A two-helix minibinder against FAS-associated factor 2-like

A tyrosine on one strand of FAS-associated factor 2-like, from Cypriniformes, stands out in this site, with the second helix of a 63-residue minibinder lying across its ring. The interfaces described here are generated by a model and the binding effects are computed from them, so nothing is measured.

Target sequence, possibly a single domain: MEDTADSTVVLQQWRSLRQEQDKEFEQSLMADREKEMRHQYLEAQEKSRLQVIEDRRKRIANHEEPIDGVPIKFKFPNGMEKIRKFILSETIQILFDFVGQDDLSSEVFYVQDATSSTPLENNLSGTLNDYNIQGHSTLYVVWVSPMDENEASIQVNSGEFNFTSFLFQPVACIITT

Starting binder: SEDEELEALIEDAIKLIDAIEALRKNKKLSPKRRRRYIEVLEIVLKYVIQDIEEELERRRRRQ

The two are predicted to dock like this:
């Protein structure tokens, strides 16, 4: 019985080791499934993005650039600039379709005039006039990544940097000279 | 002129800074939308700052 008890302890230790190995295998399998699901999610997001861009291109292809429109310049994140004429009584969707036909565009994006405090999201309705868009203005384009849509951050850098304290020192020195 | 372009960029940066501060105080917007708008304006401000820096570098090279 006592020799049998020693054999029992060894068997229980072996079972405990086996259970630990099984747990480690199961955790690895769950991690592999999580990676696969994330890949499938990202692939579906990319397909959706490309379909949205194609739809924008089809819509804008049916709207010739008006000869008597006012020119609006767009600055894109990659430094590219584009100019197109618009009639200000046109639907603002035409502006968003023109901007959003870019290969790098996102499903949700913003267009911003430096003189405005309100970014224009690409799901707005109404006319260019409704949003006080003026001819000869420059509008900046901001893409939204899929991972950032659920987070509050569309960041170029981490955190909120205090631009006020950093910018005004160098600029003030240059202006005074 | 070159001076007019730099002055316009600086004015735009100041307007963007003012707009960001105004958004922080704007309680009519939901917290999520307010945060989203501030982030967009901060990115635009970065573009304007980059344009200012490029103009200053062009001026430095001419000297």
């Amino acid at each position: 019985m006592e020799d049998t008890a020693d054999s029992t302890v060894v068997l229980q230790q072996w079972r405990s080791l086996r259970q630990e190995q099984d747990k480690e295998f199961e955790q690895s399998l769950m991690a592999d499934r999580e990676k696969e699901m994330r890949h499938q999610y990202l692939e579906a997001q990319e397909k959706s993005r490309l379909q949205v861009i194609e739809d924008r291109r089809k819509r804008i292809a049916n709207h010739e650039e008006p000869i008597d429109g006012v020119p609006i310049k767009f600055k894109f994140p990659n430094g590219m600039e584009k100019i197109r004429k618009f009639i200000l009584s046109e639907t603002i969707q035409i502006l968003f379709d023109f901007v959003g036909q870019d290969d790098l565009s996102s499903e949700v994006f913003y267009v911003q005039d430096a003189t405005s405090s309100t970014p224009l999201e690409n799901n707005l309705s109404g006319t260019l006039n409704d949003y006080n868009i003026q001819g000869h203005s420059t509008l900046y384009v901001v893409w939204v990544s899929p991972m950032d849509e659920n987070e509050a951050s569309i960041q170029v850098n981490s955190g909120e940097f205090n631009f006020t304290s950093f910018l005004f020192q160098p600029v003030a020195c240059i202006i005074t000279t | 002129s070159e001076d007019e372009e730099l002055e316009a960029l600086i004015e735009d940066a100041i307007k963007l800074i003012d707009a960001i501060e105004a958004l922080r105080k704007n309680k009519k917007l939901s917290p999520k939308r307010r945060r989203r708008y501030i982030e967009v304006l901060e990115i635009v401000l970065k573009y304007v700052i980059q344009d200012i820096e490029e103009e200053l570098e062009r001026r430095r090279r001419r000297q």

That tyrosine is the target's Y140, and its neighbours include Y110, Q112 and V142 on the strands. The binder's helix 2 covers this surface and reaches the target's K75, P77 and P119, while helix 1 follows the target loop from A114 to S117. Each step mutates the baseline, the best design so far, and is compared with it. Positions up to 63 below are the binder's, and higher ones are the target's.

Step 1. I10D, I17E and A19S go into helix 1, and R36M into helix 2. I10 has no regular partner, I17 touches the target's L167 and A19 its S117. R36 lies along Y110 and hydrogen-bonds to it and to the E149 backbone. The binder bearing these mutations is predicted to engage the target about as tightly as the baseline, which stays. D10 and E17 make no lasting contact, S19 keeps S117, and M36 still rests on Y110. The binder moves, giving up contacts with the target's A152, F163 and I174. The arginine's hydrogen bonds look dispensable, though the other mutations could be compensating.

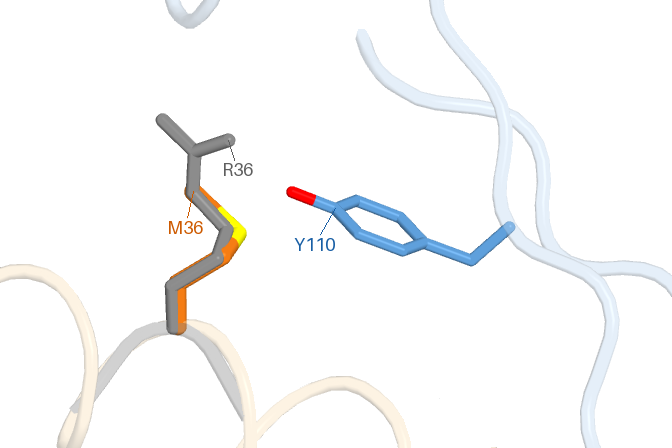
R36M beside the target's Y110, with the old binder laid onto the new pose, the old side chain gray, the new one orange and target residues blue. Dashes in these pictures mark polar contacts in a single prediction; some don't hold up in repeat predictions, and the text doesn't count them.

Step 2. D12H, R36F, E39Q and V44M come together. D12 touches the target's A114, R36 its Y110 and E149, E39 its A152, and V44 its Q112 and Y140. The combined change is predicted to hurt binding severely and is dropped. The variant has no reliable placement, so its contacts cannot be read. A rigid ring at 36 or a longer chain at 44 might crowd the strands, but neither is tested alone here.

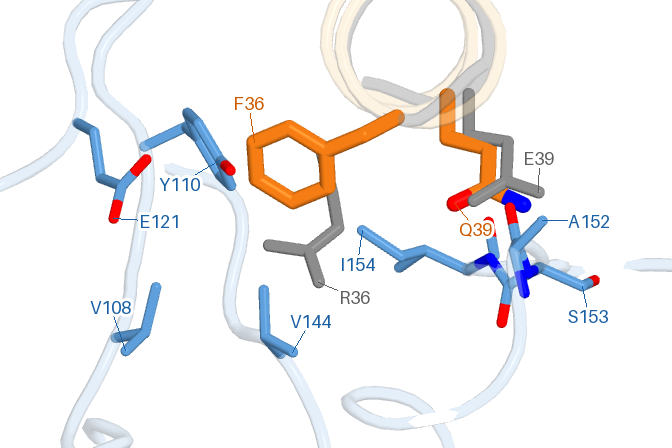
R36F and E39Q, with the variant laid onto the earlier design's pose, near the target's Y110, V144, A152 and I154.

Step 3. The mutations are L16M, R35E, R36Q and E42V. L16 sits against the target's A114, R35 grazes A152, R36 holds Y110 and E149, and E42 touches F163. This variant is predicted to be affinity-lowering and is set aside. M16 keeps A114, E35 has no partner, V42 moves to F161, and Q36 only brushes Y110, A152 and I154. The binder's R33 gains a salt bridge to the target's E121, while E39 and L45 lose their partners. Glutamine may be too short to cover Y110, although the loss belongs to the whole set.

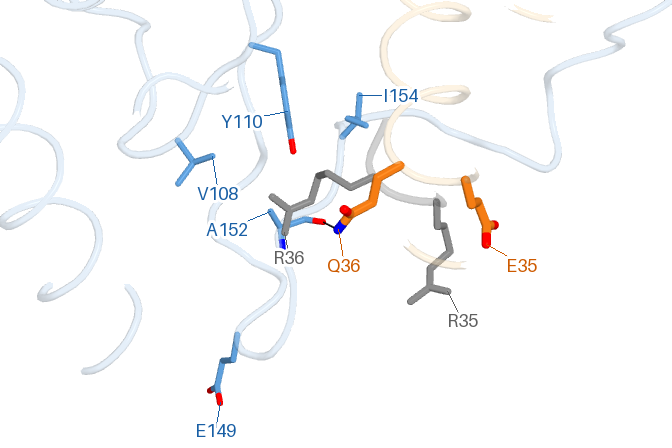
R36Q and R35E with the target's Y110, E149, A152 and I154.

Step 4. Y37I replaces a helix 2 tyrosine that lies against T118 and P119 in the target's loop. Adding it to the binder should make binding much weaker, so Y37 stays. I37 keeps P119 but not T118, and the binder's E39 leaves A152. These are small changes for so large an effect. Aromatic rings stack well on proline, and a short, branched isoleucine probably makes a poor substitute.

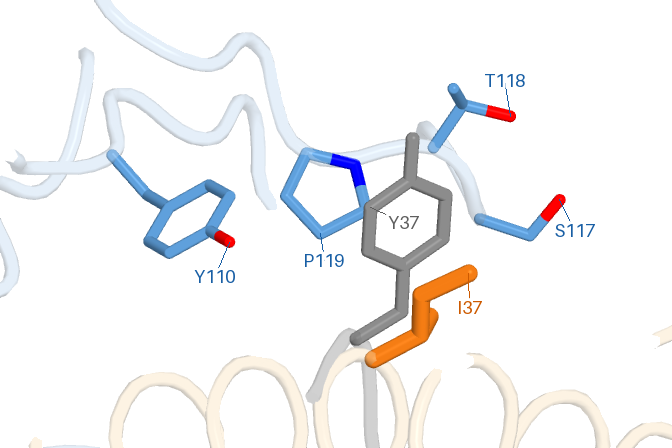
Y37I beside the target's Y110, S117, T118 and P119.

Step 5. E42N, V44W, Y47I and I49W all fall in helix 2. E42 and I49 touch the target's F163, V44 its Q112 and Y140, and Y47 its P77 and Y140. In the prediction this set worsens binding sharply, and it is discarded. No dependable complex emerges. Tryptophan may be too large for the space a valine occupies against the strands, but the other mutations could contribute as well.

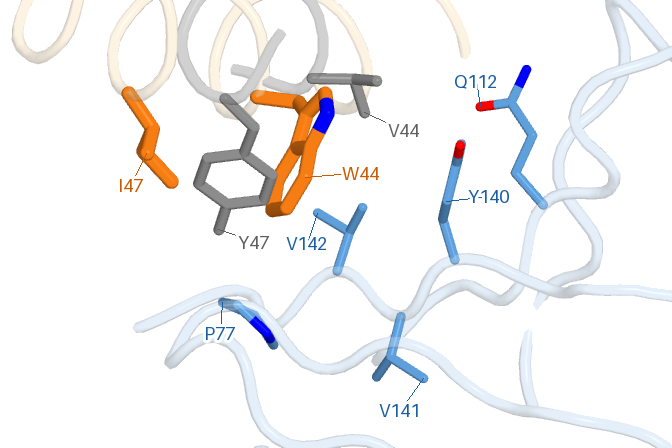
V44W and Y47I with the target's P77, Q112, Y140 and V142.

Step 6. E39Q, now alone, removes the charge from a helix 2 residue touching the target's A152. The mutant should bind about as avidly as the baseline, which is retained. Q39 has no regular partner, the binder shifts, and its L56 leaves the target's I174. Both lost contacts seem marginal, and E39Q by itself is unlikely to explain step 2.

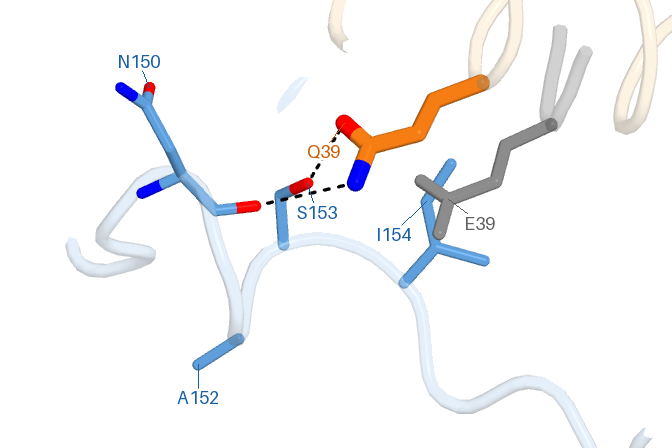
E39Q near the target's N150, A152, S153 and I154.

Step 7. R35S shortens a helix 2 arginine that only skims the target's A152. The binder bearing it is expected to engage the target about as tightly as before, and the baseline is unchanged. S35 makes no lasting contact, and E39 also leaves A152 as the binder resettles. This edge of the site apparently offers little to hold.

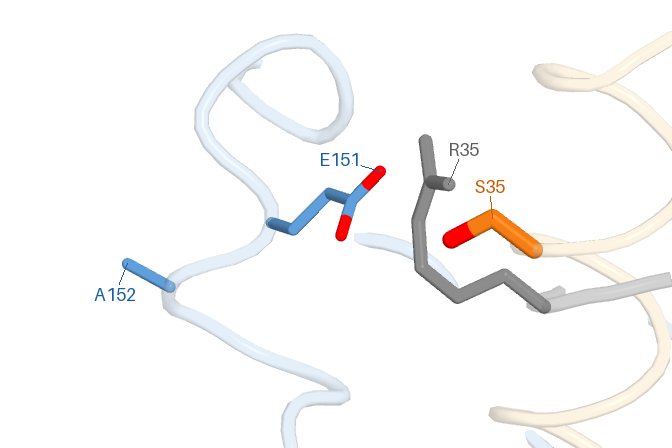
R35S next to the target's E151 and A152.

Step 8. K15A in helix 1 joins E42D, Y47E and I49Y in helix 2. K15 touches the target's T115, E42 and I49 its F163, and Y47 its P77 and Y140. The change is computed to hurt binding and is not kept. A15 just reaches A114, D42 and Y49 have no regular partners, and E47 only grazes P77. The binder moves and sheds contacts with A152, F163 and I174. A carboxylate is a poor match for proline and tyrosine rings, so Y47E is a plausible cause, though not an isolated one.

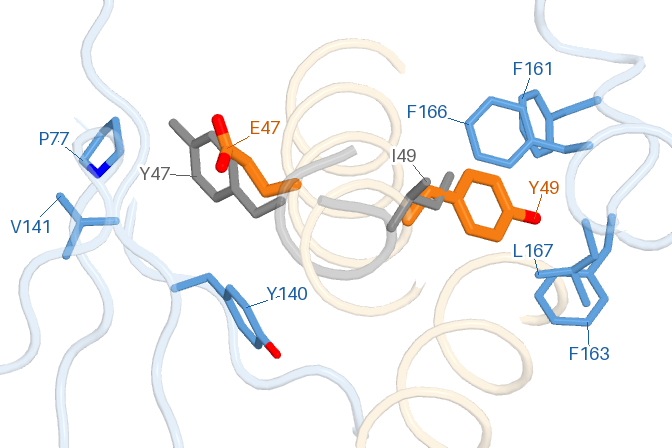
Y47E and I49Y with the target's P77, Y140, F161 and F163.

Step 9. L16R replaces the helix 1 leucine resting on the target's A114. The variant is modelled as affinity-lowering, so leucine remains. R16 actually makes more contacts, touching A114 and Y140 and hydrogen-bonding to Q112 and the D113 backbone. The binder shifts, however, and loses A152 and I174. The contacts alone do not explain the result, but partly burying a charge may cost more than the new bonds return.

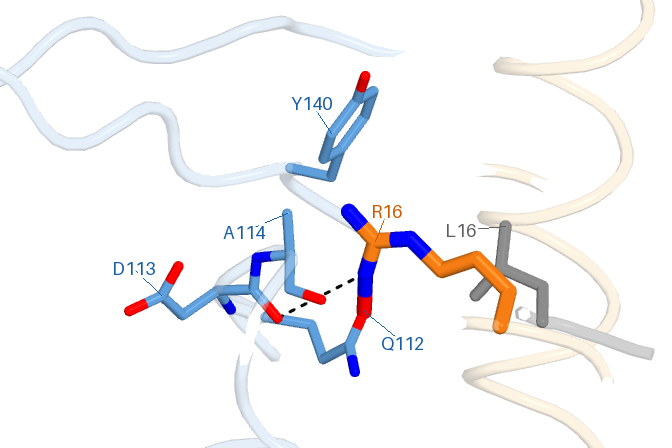
L16R among the target's Q112, D113, A114 and Y140.

Step 10. E42N, on its own, shortens and neutralizes a helix 2 side chain touching the target's F163. Adding it should make little difference to binding, and it is not carried forward. N42 has no lasting contact, and the binder's E39 again leaves A152. Position 42 seems to gain little from F163, which points to the other mutations in step 5.

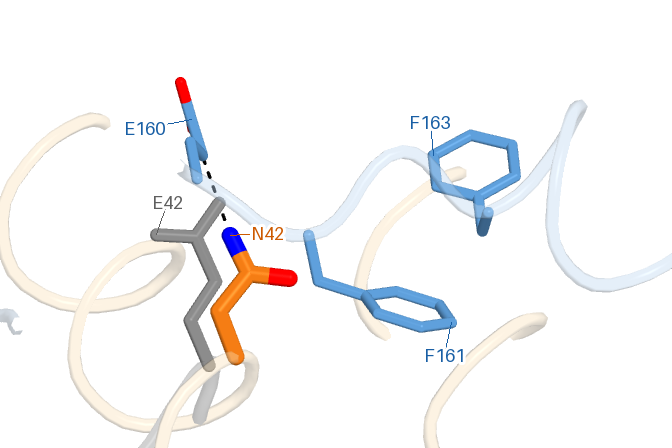
E42N near the target's E160, F161 and F163.

Step 11. Consider R36Y, which exchanges the arginine bonded to the target's Y110 and E149 for an aromatic ring. It is predicted to worsen binding greatly, and arginine stays. The model cannot settle on a placement, as in step 2, which included phenylalanine here. Since methionine was tolerated in step 1, the trouble is more likely a broad, rigid side chain than the missing charge.

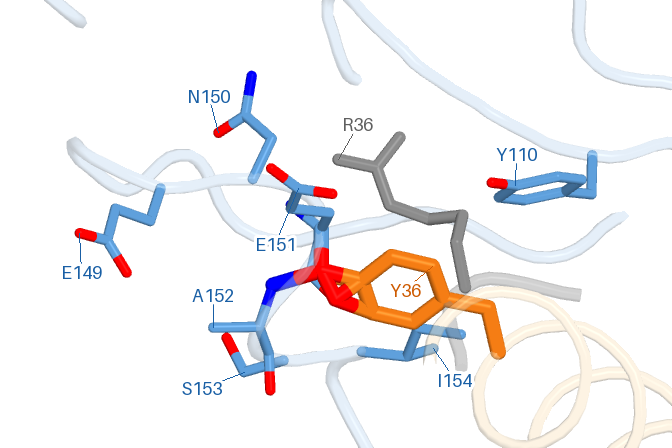
R36Y with the target's Y110, E149, A152 and I154.

Step 12. Y47M replaces the helix 2 tyrosine lying against the target's P77 and Y140. The mutant should bind more avidly than the baseline and takes its place. M47 keeps both partners and adds K75 and F76. Elsewhere the binder's R33 pairs with the target's E121, and E39 leaves A152. A flexible, nonpolar methionine can probably follow this surface more closely than a flat ring, while retaining the hydrophobic cover that glutamate could not supply.

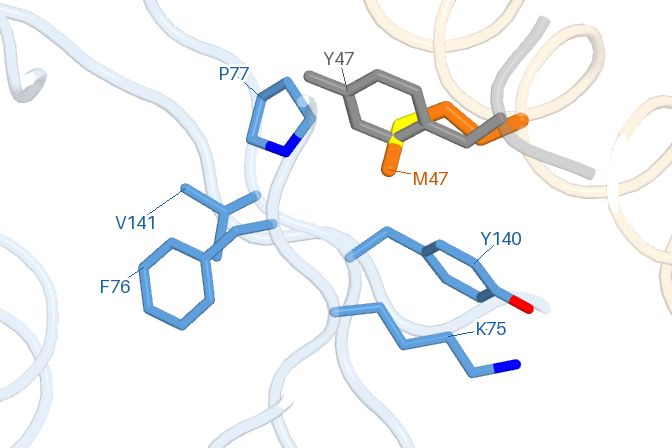
Y47M with the target's K75, F76, P77 and Y140.

Step 13. L41T changes a helix 2 leucine that, in the Y47M baseline, touches the target's Q112. The binder bearing it is predicted to engage the target more tightly and becomes the baseline. T41 stays against Q112 and now hydrogen-bonds to it, while the R33 salt bridge to E121 disappears. The gain probably comes from giving the glutamine's amide a polar partner, which leucine cannot be.

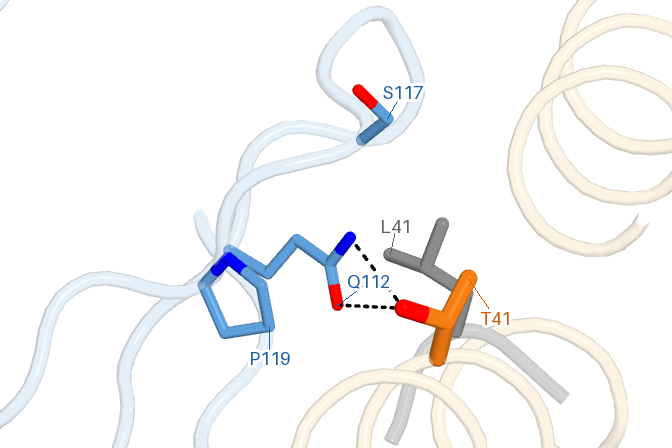
L41T with the target's Q112, S117 and P119.

Step 14. V40R replaces a helix 2 valine nestled among the target's Y110, P119 and V142. The change is predicted to hurt binding badly and is rejected. No trustworthy arrangement is found for the complex. Most likely this compact, nonpolar hollow has neither room for arginine nor a way to accommodate its charge.

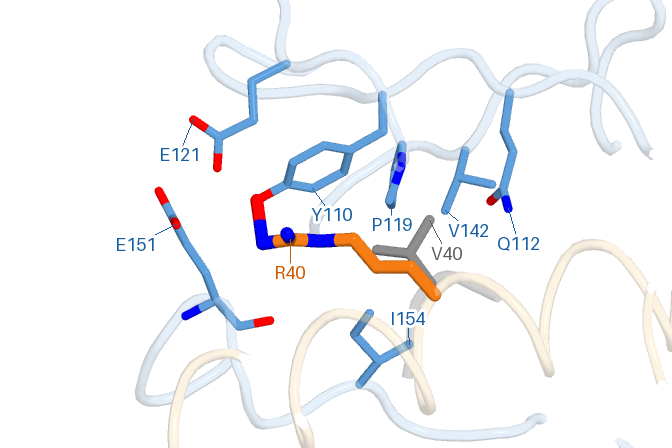
V40R among the target's Y110, Q112, P119 and V142.

Step 15. E2D and K15D in helix 1 accompany V44S and Q50R in helix 2. E2 and Q50 have no regular partners, K15 touches the target's T115, and V44 its Q112 and Y140. This variant is computed to be affinity-enhancing, and all its mutations enter the baseline. D2 remains free, while D15 touches both A114 and T115. S44 keeps Y140 and hydrogen-bonds to Q112, and R50 bonds to the P77 backbone. The binder's L56 leaves I174. A second hydroxyl for Q112 echoes step 13, but the credit cannot be divided among these mutations.

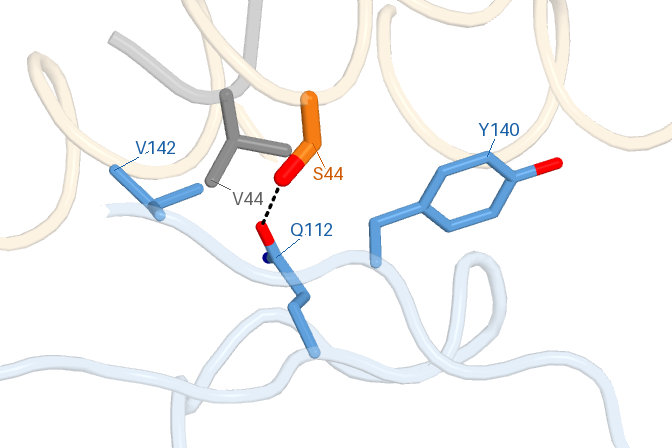
V44S with the target's Q112, Y140 and V142.

Step 16. R36K alters an arginine that, in the current baseline, rests against the target's Y110 without its original hydrogen bonds. Adding it should leave binding about the same, so R36 is retained. K36 lies along Y110 too, suggesting that a long, flexible chain against the ring is what this position needs.

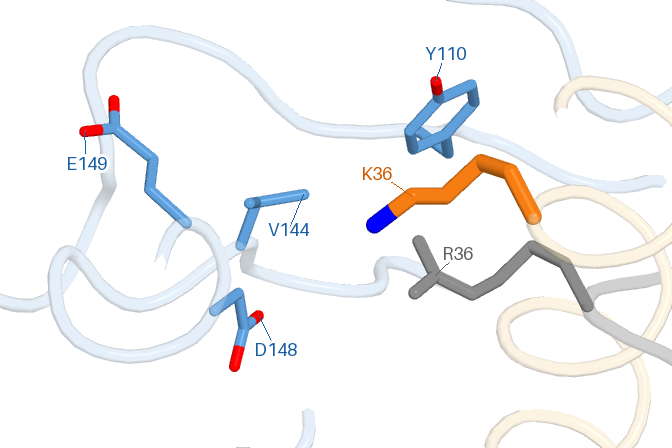
R36K with the target's Y110, V144, D148 and E149.

The best design overall is the one from step 15, carrying E2D, K15D, L41T, V44S, Y47M and Q50R. It is predicted to bind far better than the start, and its interface is modelled with confidence.

Final binder: SDDEELEALIEDAIDLIDAIEALRKNKKLSPKRRRRYIEVTEISLKMVIRDIEEELERRRRRQ

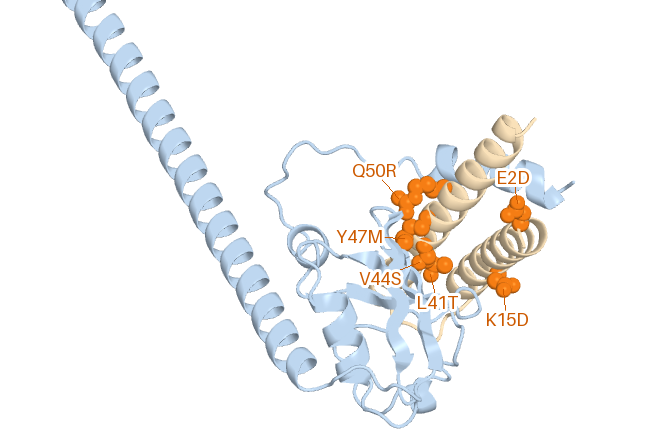
The final complex, with the target pale blue, the binder pale orange and the side chains that differ from the start as orange spheres.

For this target, the predictions favor a helix that matches nonpolar patches with nonpolar side chains and offers hydroxyls to the target's Q112. On the binder, that means a compact valine at 40 for the Y110, P119 and V142 hollow, tyrosine at 37 against P119, and methionine at 47 between K75, P77 and Y140. Threonine at 41 helps on its own, whereas serine at 44, aspartate at 15 and arginine at 50 are supported only as a group. Position 36 suits a long, flexible chain along Y110, and 16 prefers leucine to arginine beside A114. The binder's I43, V48 and D51 meet the target's V142, Y140 and K75 respectively, but are never varied, and D51 also sits near the like-charged E81. Positions 35, 39 and 42 tolerate the single polar substitutions tried. The predictions argue against an aromatic ring at 36, isoleucine at 37 and arginine at 16 or 40, and, less certainly, against bulk at 44 or an acid at 47.